Changing a designed binder for a PKD domain-containing protein, one step at a time

The target is a PKD domain-containing protein from Bacteria division WOR-3.

Target sequence: MSIRRAWRAGVLVLLGACEMAGPLGGENHRPWSPAVSGPSAALVGERLEFSVVVFDPDGDRVRVFVAWGDGDTSDYGEFVFSGAEVIFEHSYREPGTFSISARCHDLEPKFSDWSRPRAVSVTRP

Starting binder: QDDRRYTLIVPSPEIPGLVGATKIGPSDDPNKIRALNVSKDGKIAYIFEVDKKTLEPKLTHKFTKDGEPLDVSNDKASDEVRVRVV

Computed backbone of the complex, before any changes:
């Protein structure tokens, strides 16, 4: 739906879709690099959870892709709205220091830059 | 509810980098909306969850344009901003 109230008079739906212009105004912009949070240390075989938050200056939905630094990558997640927190899980099979980066893109697609790499130090139990 | 009816008011210029402009979007919680703000210098994103009933904003995420998460604990942004239905 549509607005559950009869006054979808919002009518000017297009106006509502991009409600504020402030510092986010201007032409359609690429999404920002996703922000990845999670552990910086882990044990081999430990199931880890990483939180990824996205932001698109135009309010477009984006989907996230993660490179784990060990040769594996995530599948793309679902398209989500800005501010959504997407949880990705991963386990490292070998000890070492791995660099995690994430990227997202909108429906066009316009791609973000890769996020600033973050290190995860993995040791044997 | 219609997310275009909300705006974020930043009453204090002392909040680092925040400006008065905000994009409004849906939240995963149907009782809330997200307010998205960018710092004045364009380098920091602020994500607020806003209760639709009370209009109380809570800063949930803060990060740089290159994807570095920033600490939100004790950040005063939630105390300094207001939400208005327009």
């Amino acid at each position: 739906m549509s607005i559950r109230r009869a006054w979808r008079a919002g009518v000017l739906v297009l106006l509502g879709a991009c409600e504020m212009a402030g510092p986010l105004g201007g032409e359609n912009h690429r999404p920002w690099s996703p922000a990845v949070s999670g552990p910086s240390a882990a044990l081999v075989g430990e199931r880890l959870e990483f939180s990824v938050v996205v932001f698109d200056p135009d309010g477009d939905r984006v989907r996230v892709f993660v490179a784990w630094g060990d040769g594996d990558t995530s599948d793309y997640g679902e398209f989500v709205f800005s501010g959504a927190e997407v949880i990705f899980e991963h386990s490292y099979r070998e000890p070492g220091t791995f660099s995690i980066s994430a990227r997202c893109h909108d429906l066009e697609p316009k791609f973000s830059d890769w996020s600033r790499p973050r290190a995860v130090s993995v040791t044997r139990p | 509810q219609d997310d275009r009816r909300y705006t974020l008011i930043v009453p204090s210029p002392e909040i680092p980098g925040l400006v008065g402009a905000t994009k409004i979007g849906p939240s995963d919680d149907p009782n809330k909306i997200r307010a998205l703000n960018v710092s004045k210098d364009g380098k920091i994103a602020y994500i607020f969850e806003v209760d639709k009933k009370t209009l109380e904003p809570k800063l949930t995420h803060k990060f740089t344009k290159d994807g570095e998460p920033l600490d939100v604990s004790n950040d005063k942004a939630s105390d300094e901003v207001r939400v208005r239905v327009v």

Every structure and every effect on binding described here was computed by a structure prediction model, and none was measured in a laboratory.

The first variant carried H61E. H61 sits on the binder's fifth strand, where it packed against the target's V53. Within the binder, the H61E change was predicted to decrease affinity for the target, and by a large margin, so the starting design remained the current lead. The model could not place this variant reliably, so E61 has no contacts worth reading. A likely reason is charge: a negative side chain gains little from a nonpolar valine, and the target's own acidic E85 is close by.

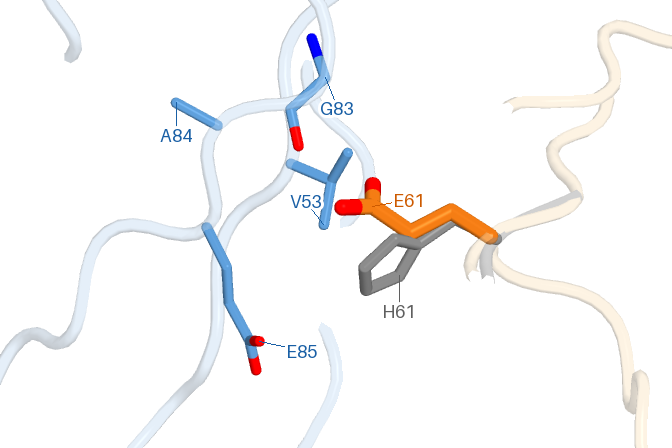
Close-up of H61E, laid onto the earlier design's pose, with the old side chain in gray, the new one in orange and target residues V53, G83, A84 and E85 in blue. These views use one predicted model apiece and draw its polar contacts as dashes; a bond that most other predictions lack is treated as absent in the text.

Next came K23V, on the binder's second strand. K23 lay against the target's D58, a pairing of opposite charges. What happened to predicted binding with K23V was that it stayed about where it was, and the lead was unchanged. V23 rested on the target's P23 instead. Perhaps a nonpolar contact made up for the lost attraction to D58.

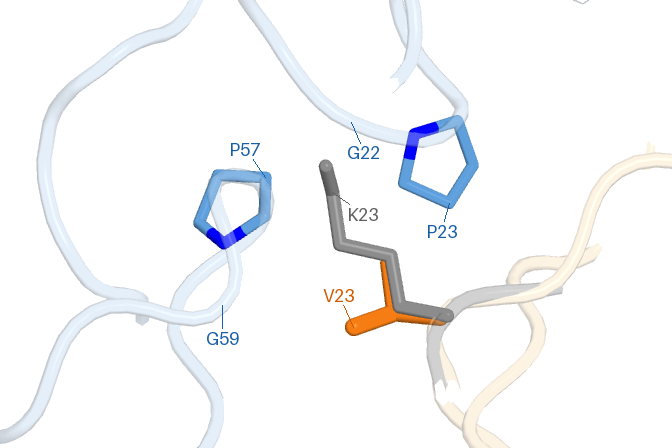
Close-up of K23V, with the old binder laid onto the new pose, near target residues G22, P23, P57 and G59.

The third variant carried L36Q, in the middle of the third strand. L36 packed on the target's F55 and S82. The binder bearing L36Q was predicted to engage the target more tightly than the lead did, and it became the new lead. Q36 still packed on F55, and its side chain now hydrogen-bonded to S82 and to the backbone of D56. The pose also shifted, bringing the binder's I47 onto F55 and its H61 onto E85. Leucine cannot form hydrogen bonds through its side chain and glutamine can, which probably helped at this partly polar spot.

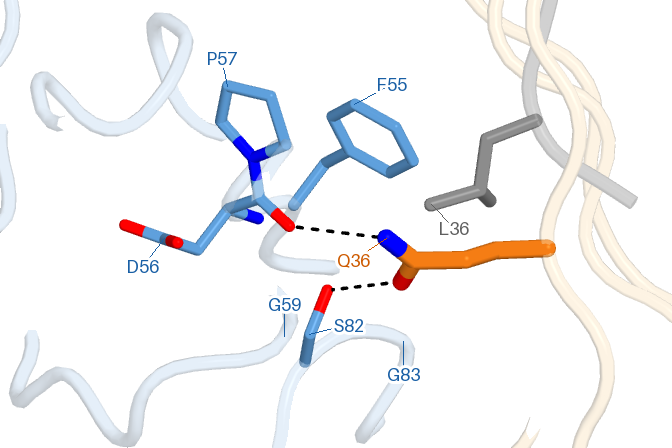
Close-up of L36Q with target residues F55, D56, P57, G59, S82 and G83.

Two changes were then made together, I9A and A45F. I9, on the first strand, had no steady contact with the target; A45, on the fourth, packed on the target's W32 and F55. So, the I9A and A45F variant versus the lead: it was predicted to bind far more weakly, and the lead stayed. Again no trustworthy pose emerged, and the two changes cannot be told apart. One possibility is that a bulky phenylalanine was too large for the place where A45 meets two aromatic residues.

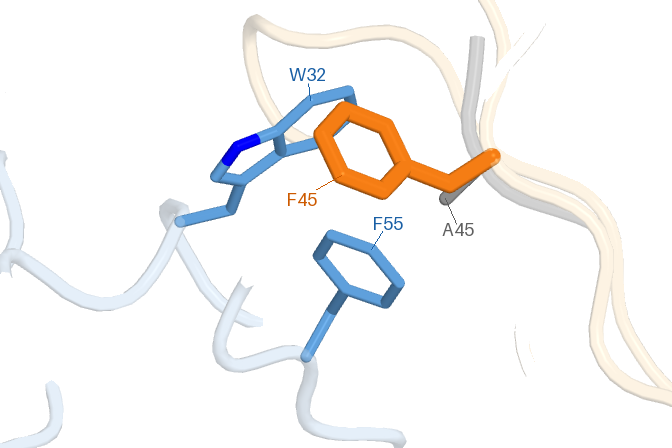
Close-up of A45F, laid onto the earlier design's pose, with target residues W32 and F55.

V38I followed, on the third strand, where V38 also packed on W32 and F55. With V38I made, binding was predicted to be comparable, and the lead was kept. I38 touched the same two target residues. Valine and isoleucine are both nonpolar and differ little in size, which fits the small effect.

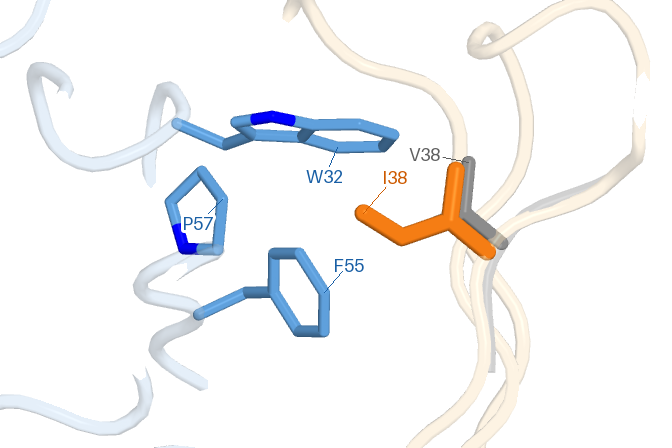
Close-up of V38I with target residues W32, F55 and P57.

The next change to the binder was F63M, on the fifth strand. F63 packed on the target's A35, V53 and F55. The predicted outcome for binding was an improvement, and F63M was carried forward. M63 kept A35 and F55, let go of V53 and picked up P34, while the pose shifted and H61 lost its contact with E85. Methionine is nonpolar like phenylalanine but more flexible, so it may have fitted this surface more easily.

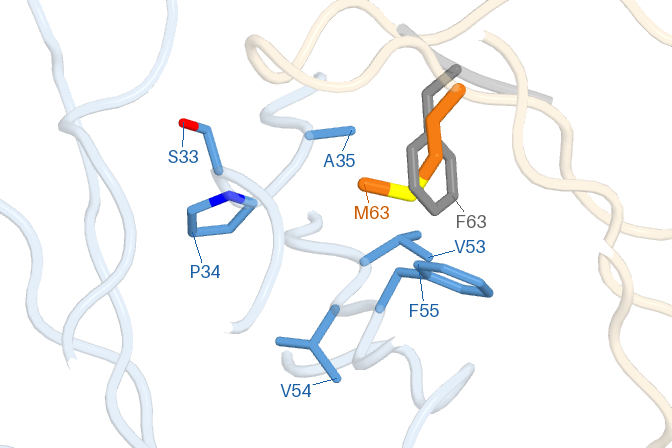
Close-up of F63M with target residues S33, P34, A35, V53, V54 and F55.

Another pair came next, G25V and N37I. G25, on the second strand, had no steady contact with the target, and N37, on the third, only grazed F55. The binder bearing G25V and N37I was predicted to engage the target more tightly than the lead, and it took over as lead. V25 now packed on the target's F81, whereas I37 touched nothing steadily. A new nonpolar contact at V25 is a natural explanation, but no variant tested either change alone, so the credit stays shared.

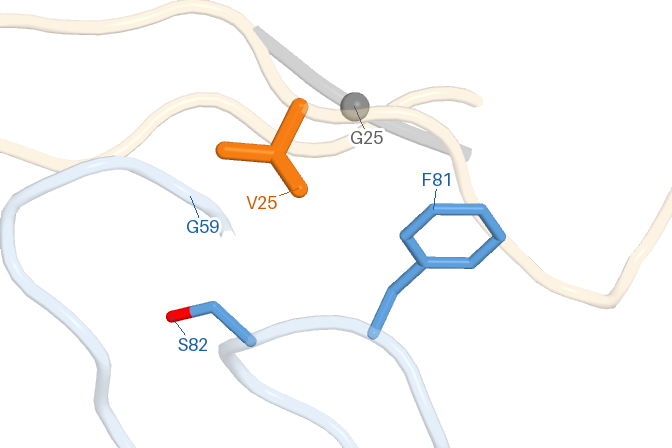
Close-up of G25V with target residues G59, F81 and S82.

D41T and E68A were then made together, both in loops. D41 had no steady contact with the target, while E68 formed a salt bridge with R116. What happened to predicted binding with this pair was that it stayed about level, so the lead did not change. A68 still packed on R116 but could no longer pair with its charge, and M63 gained a contact with V53. The binder's D66 also pairs with R116, which may be why losing E68's charge cost so little.

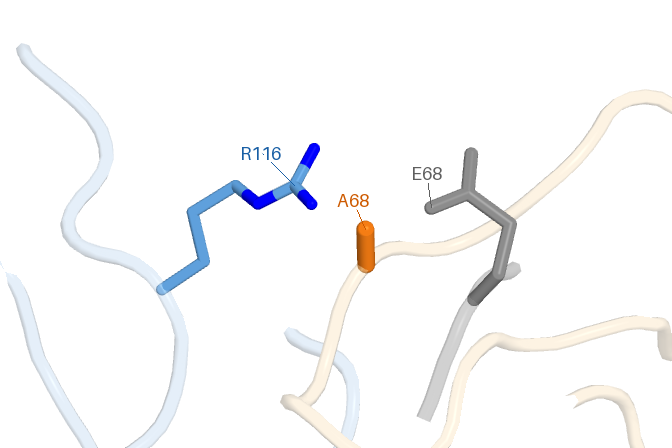
Close-up of E68A with target residue R116.

The following variant combined V38F and E68Q. V38 packed on W32 and F55, and E68 was again in its salt bridge with R116. Within the binder, these changes were predicted to decrease affinity for the target, and the lead stayed. F38 packed on the target's P23 and L24 rather than on W32 and F55, Q68 made only a slight contact with A35, and the binder's A21 gained P23. Since E68A had been tolerated alongside D41T, the larger ring at position 38 is the likelier culprit, though this pair does not prove it.

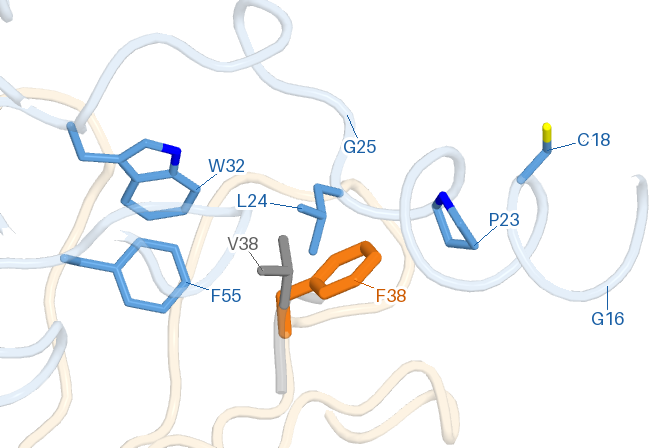
Close-up of V38F with target residues G16, C18, P23, L24, G25, W32 and F55.

A45R and M63Q came next. A45 packed on W32 and F55, and M63 on P34, A35 and F55. If these two changes were made, binding was predicted to be much poorer, and the lead was retained. R45 kept both aromatic contacts and added a side-chain hydrogen bond to the backbone of S33; Q63 packed on A35 and V53. Meanwhile the pose shifted, and two other contacts vanished: the backbone hydrogen bond between the binder's K65 and S33, and the packing of P69 on A35. Placing large or polar side chains on a largely nonpolar surface may have caused this, but the share of each change is unknown.

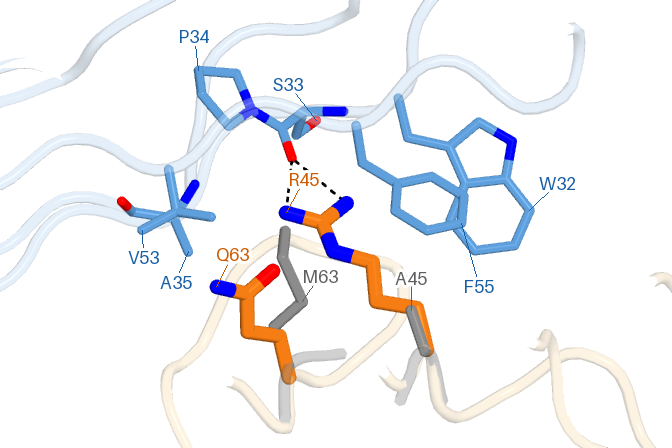
Close-up of A45R and M63Q, with the old binder laid onto the new pose, near target residues W32, S33, P34, A35, V53 and F55.

K40H altered a loop residue with no steady contact with the target. So, the K40H variant versus the lead: the two were predicted to bind about the same, and the lead held. H40 did not reach the target either. H61 gained a hydrogen bond to E85, with no clear benefit to the prediction.

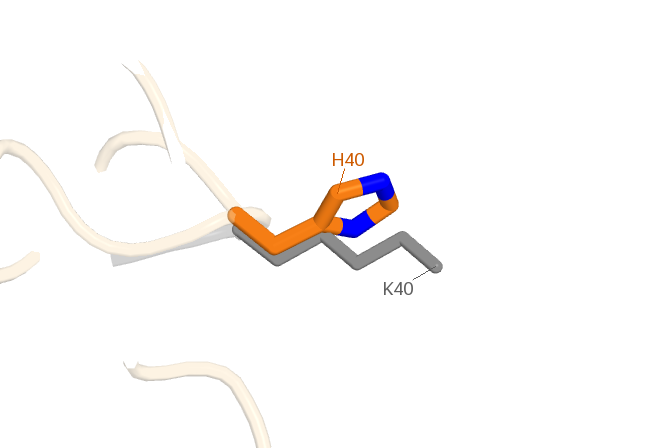
Close-up of K40H, where no target residue is close enough to be drawn.

Then H61Q and M63F were paired. H61 packed on V53 and E85, and M63 on P34, A35 and F55. The binder bearing both changes was predicted to engage the target less tightly than the lead, which was therefore kept. Q61 retained V53 but not E85. F63 touched W32, A35, V53 and F55, yet the pose shifted and V25 lost F81. More aromatic contact did not bring tighter predicted binding. That agrees with the earlier gain from F63M, although H61Q may have contributed to the loss.

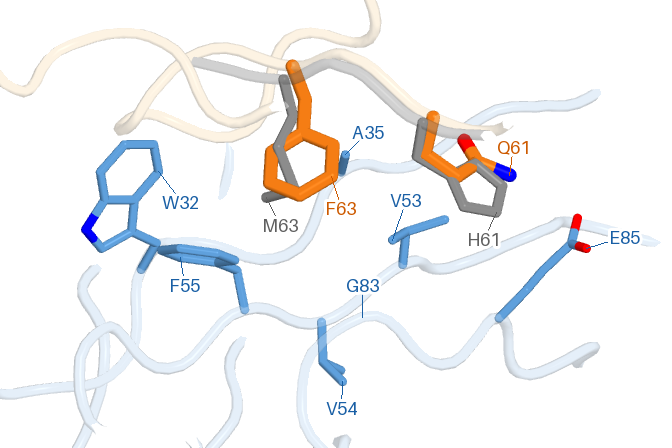
Close-up of M63F and H61Q with target residues W32, A35, V53, V54, F55, G83 and E85.

The next change was D28K, in a loop where D28 only brushed the target's V80 and F81. The predicted outcome for binding was essentially no change, and the lead stayed. K28 had no steady contact. With so little touching the target before or after, even a reversal of charge seems to have mattered little.

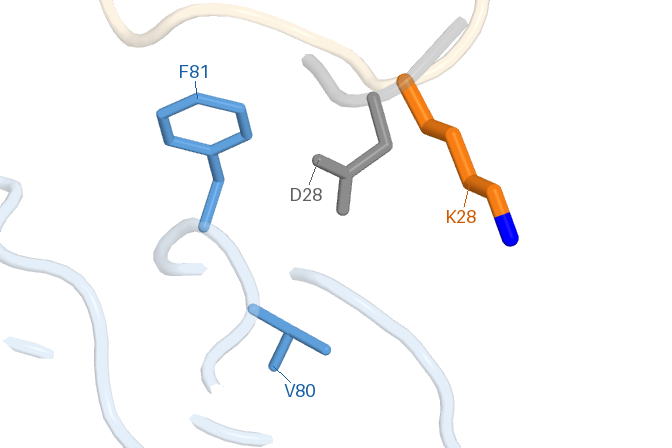
Close-up of D28K with target residues V80 and F81.

S39Q changed a third-strand residue that had no steady contact with the target. Predicted binding with S39Q stayed about the same, and the lead was unchanged. Q39 made no steady contact either. The pose shifted somewhat, but the contacts offer no further explanation.

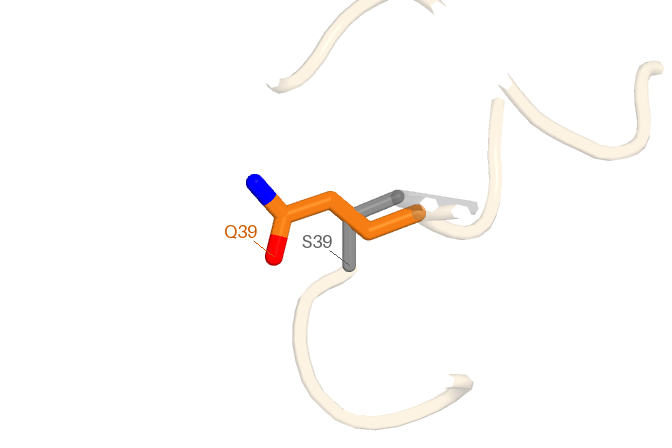
Close-up of S39Q, with the old binder laid onto the new pose and no target residue close enough to be drawn.

P16Q and V38I were made together. P16, in the first helix, had no steady contact with the target, while V38 packed on W32 and F55. Within the binder, this pair was predicted to increase affinity for the target, and it became the new lead. Q16 still touched nothing on the target; I38 kept W32 and F55 and added P57. The extra nonpolar contact may have helped, but V38I alone had been about neutral in an earlier lead, so the source of the gain is uncertain.

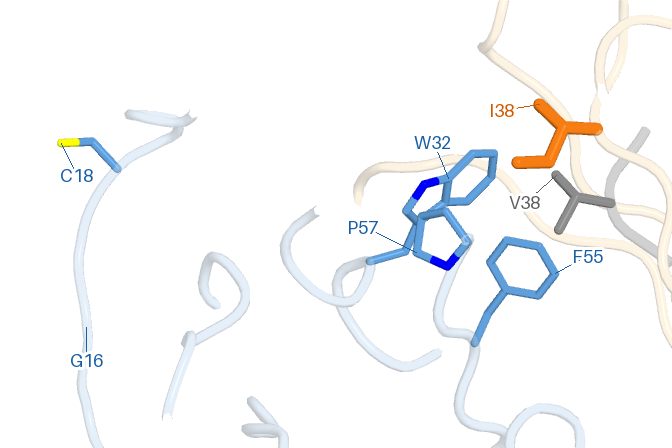
Close-up of V38I with target residues G16, C18, W32, F55 and P57.

P26Y and Q36E formed the next pair. P26, in a loop, packed on F81. Q36 packed on F55 and hydrogen-bonded to S82 and the backbone of D56. With both changes made, binding was predicted to be far poorer, so the lead was kept. Y26 still packed on F81. E36 packed on F55 and S82 and hydrogen-bonded to S82 and the backbone of G83, but it lost D56, and the pose shifted. A negative charge near the target's acidic D56 may be unfavorable, though the contacts alone do not account for so large a drop, and P26Y could share the blame.

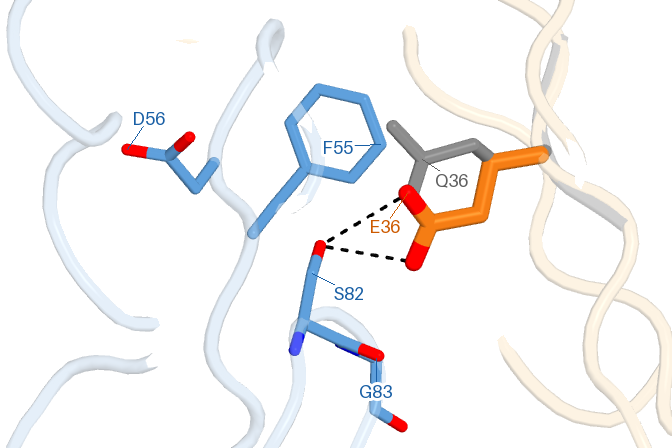
Close-up of Q36E, with the old binder laid onto the new pose, near target residues F55, D56, S82 and G83.

D29L and G42R, both in loops, were also tried together. D29 had no steady contact with the target, and G42 only skimmed W32. So, this variant versus the lead: they were predicted to bind about equally well, and the lead remained in place. L29 made no steady contact and R42 still only skimmed W32. The binder's D66 no longer packed on R116, without a visible penalty.

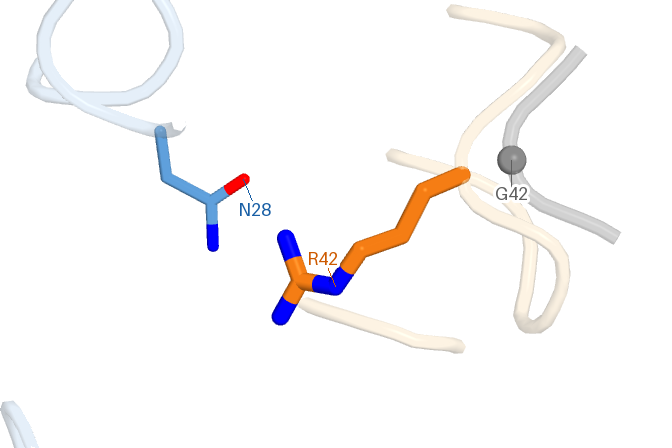
Close-up of G42R with target residue N28.

The overall best was therefore the variant that added P16Q and V38I, which also carried L36Q, F63M, G25V and N37I. It was predicted to bind far more tightly than the starting design.

Final binder: QDDRRYTLIVPSPEIQGLVGATKIVPSDDPNKIRAQIISKDGKIAYIFEVDKKTLEPKLTHKMTKDGEPLDVSNDKASDEVRVRVV

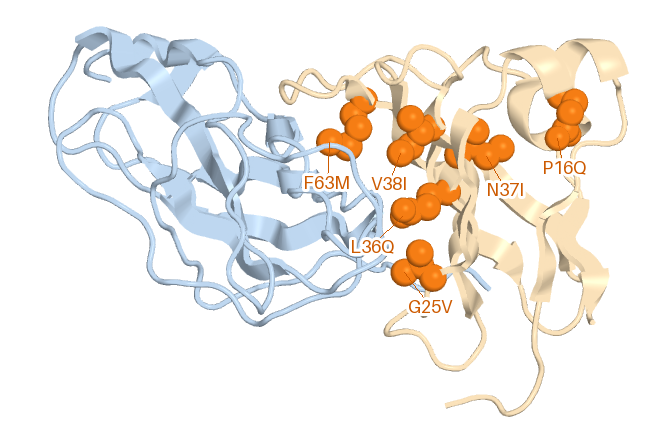
The whole final complex, with the target in pale blue, the binder in pale orange and the side chains that differ from the start shown as orange spheres.

What does this target want from a binder? The predictions favor a mostly nonpolar surface facing W32, A35 and F55, with polar groups placed at its edges. Position 45 is best left as a small alanine, since both variants with a larger residue there fared far worse, though each carried a second change. Position 38 suits a medium-sized nonpolar side chain, valine or isoleucine, and phenylalanine looks risky. Position 63 favors flexible, nonpolar methionine over phenylalanine; glutamine appeared only in a variant that did badly.

Position 36 wants a side chain that is polar but uncharged: glutamine improved on leucine, while glutamate came with a steep predicted loss. At position 61, histidine is the safest choice, and glutamate should be avoided. Valine at position 25 probably helps by covering F81, but it was never tested without N37I. Near R116, acidic D66 and E68 both form salt bridges, yet E68 appears dispensable. Position 23 accepted either lysine or valine. Changes at loop positions far from the target mostly left the predictions where they were, so effort is better spent on the residues that touch it.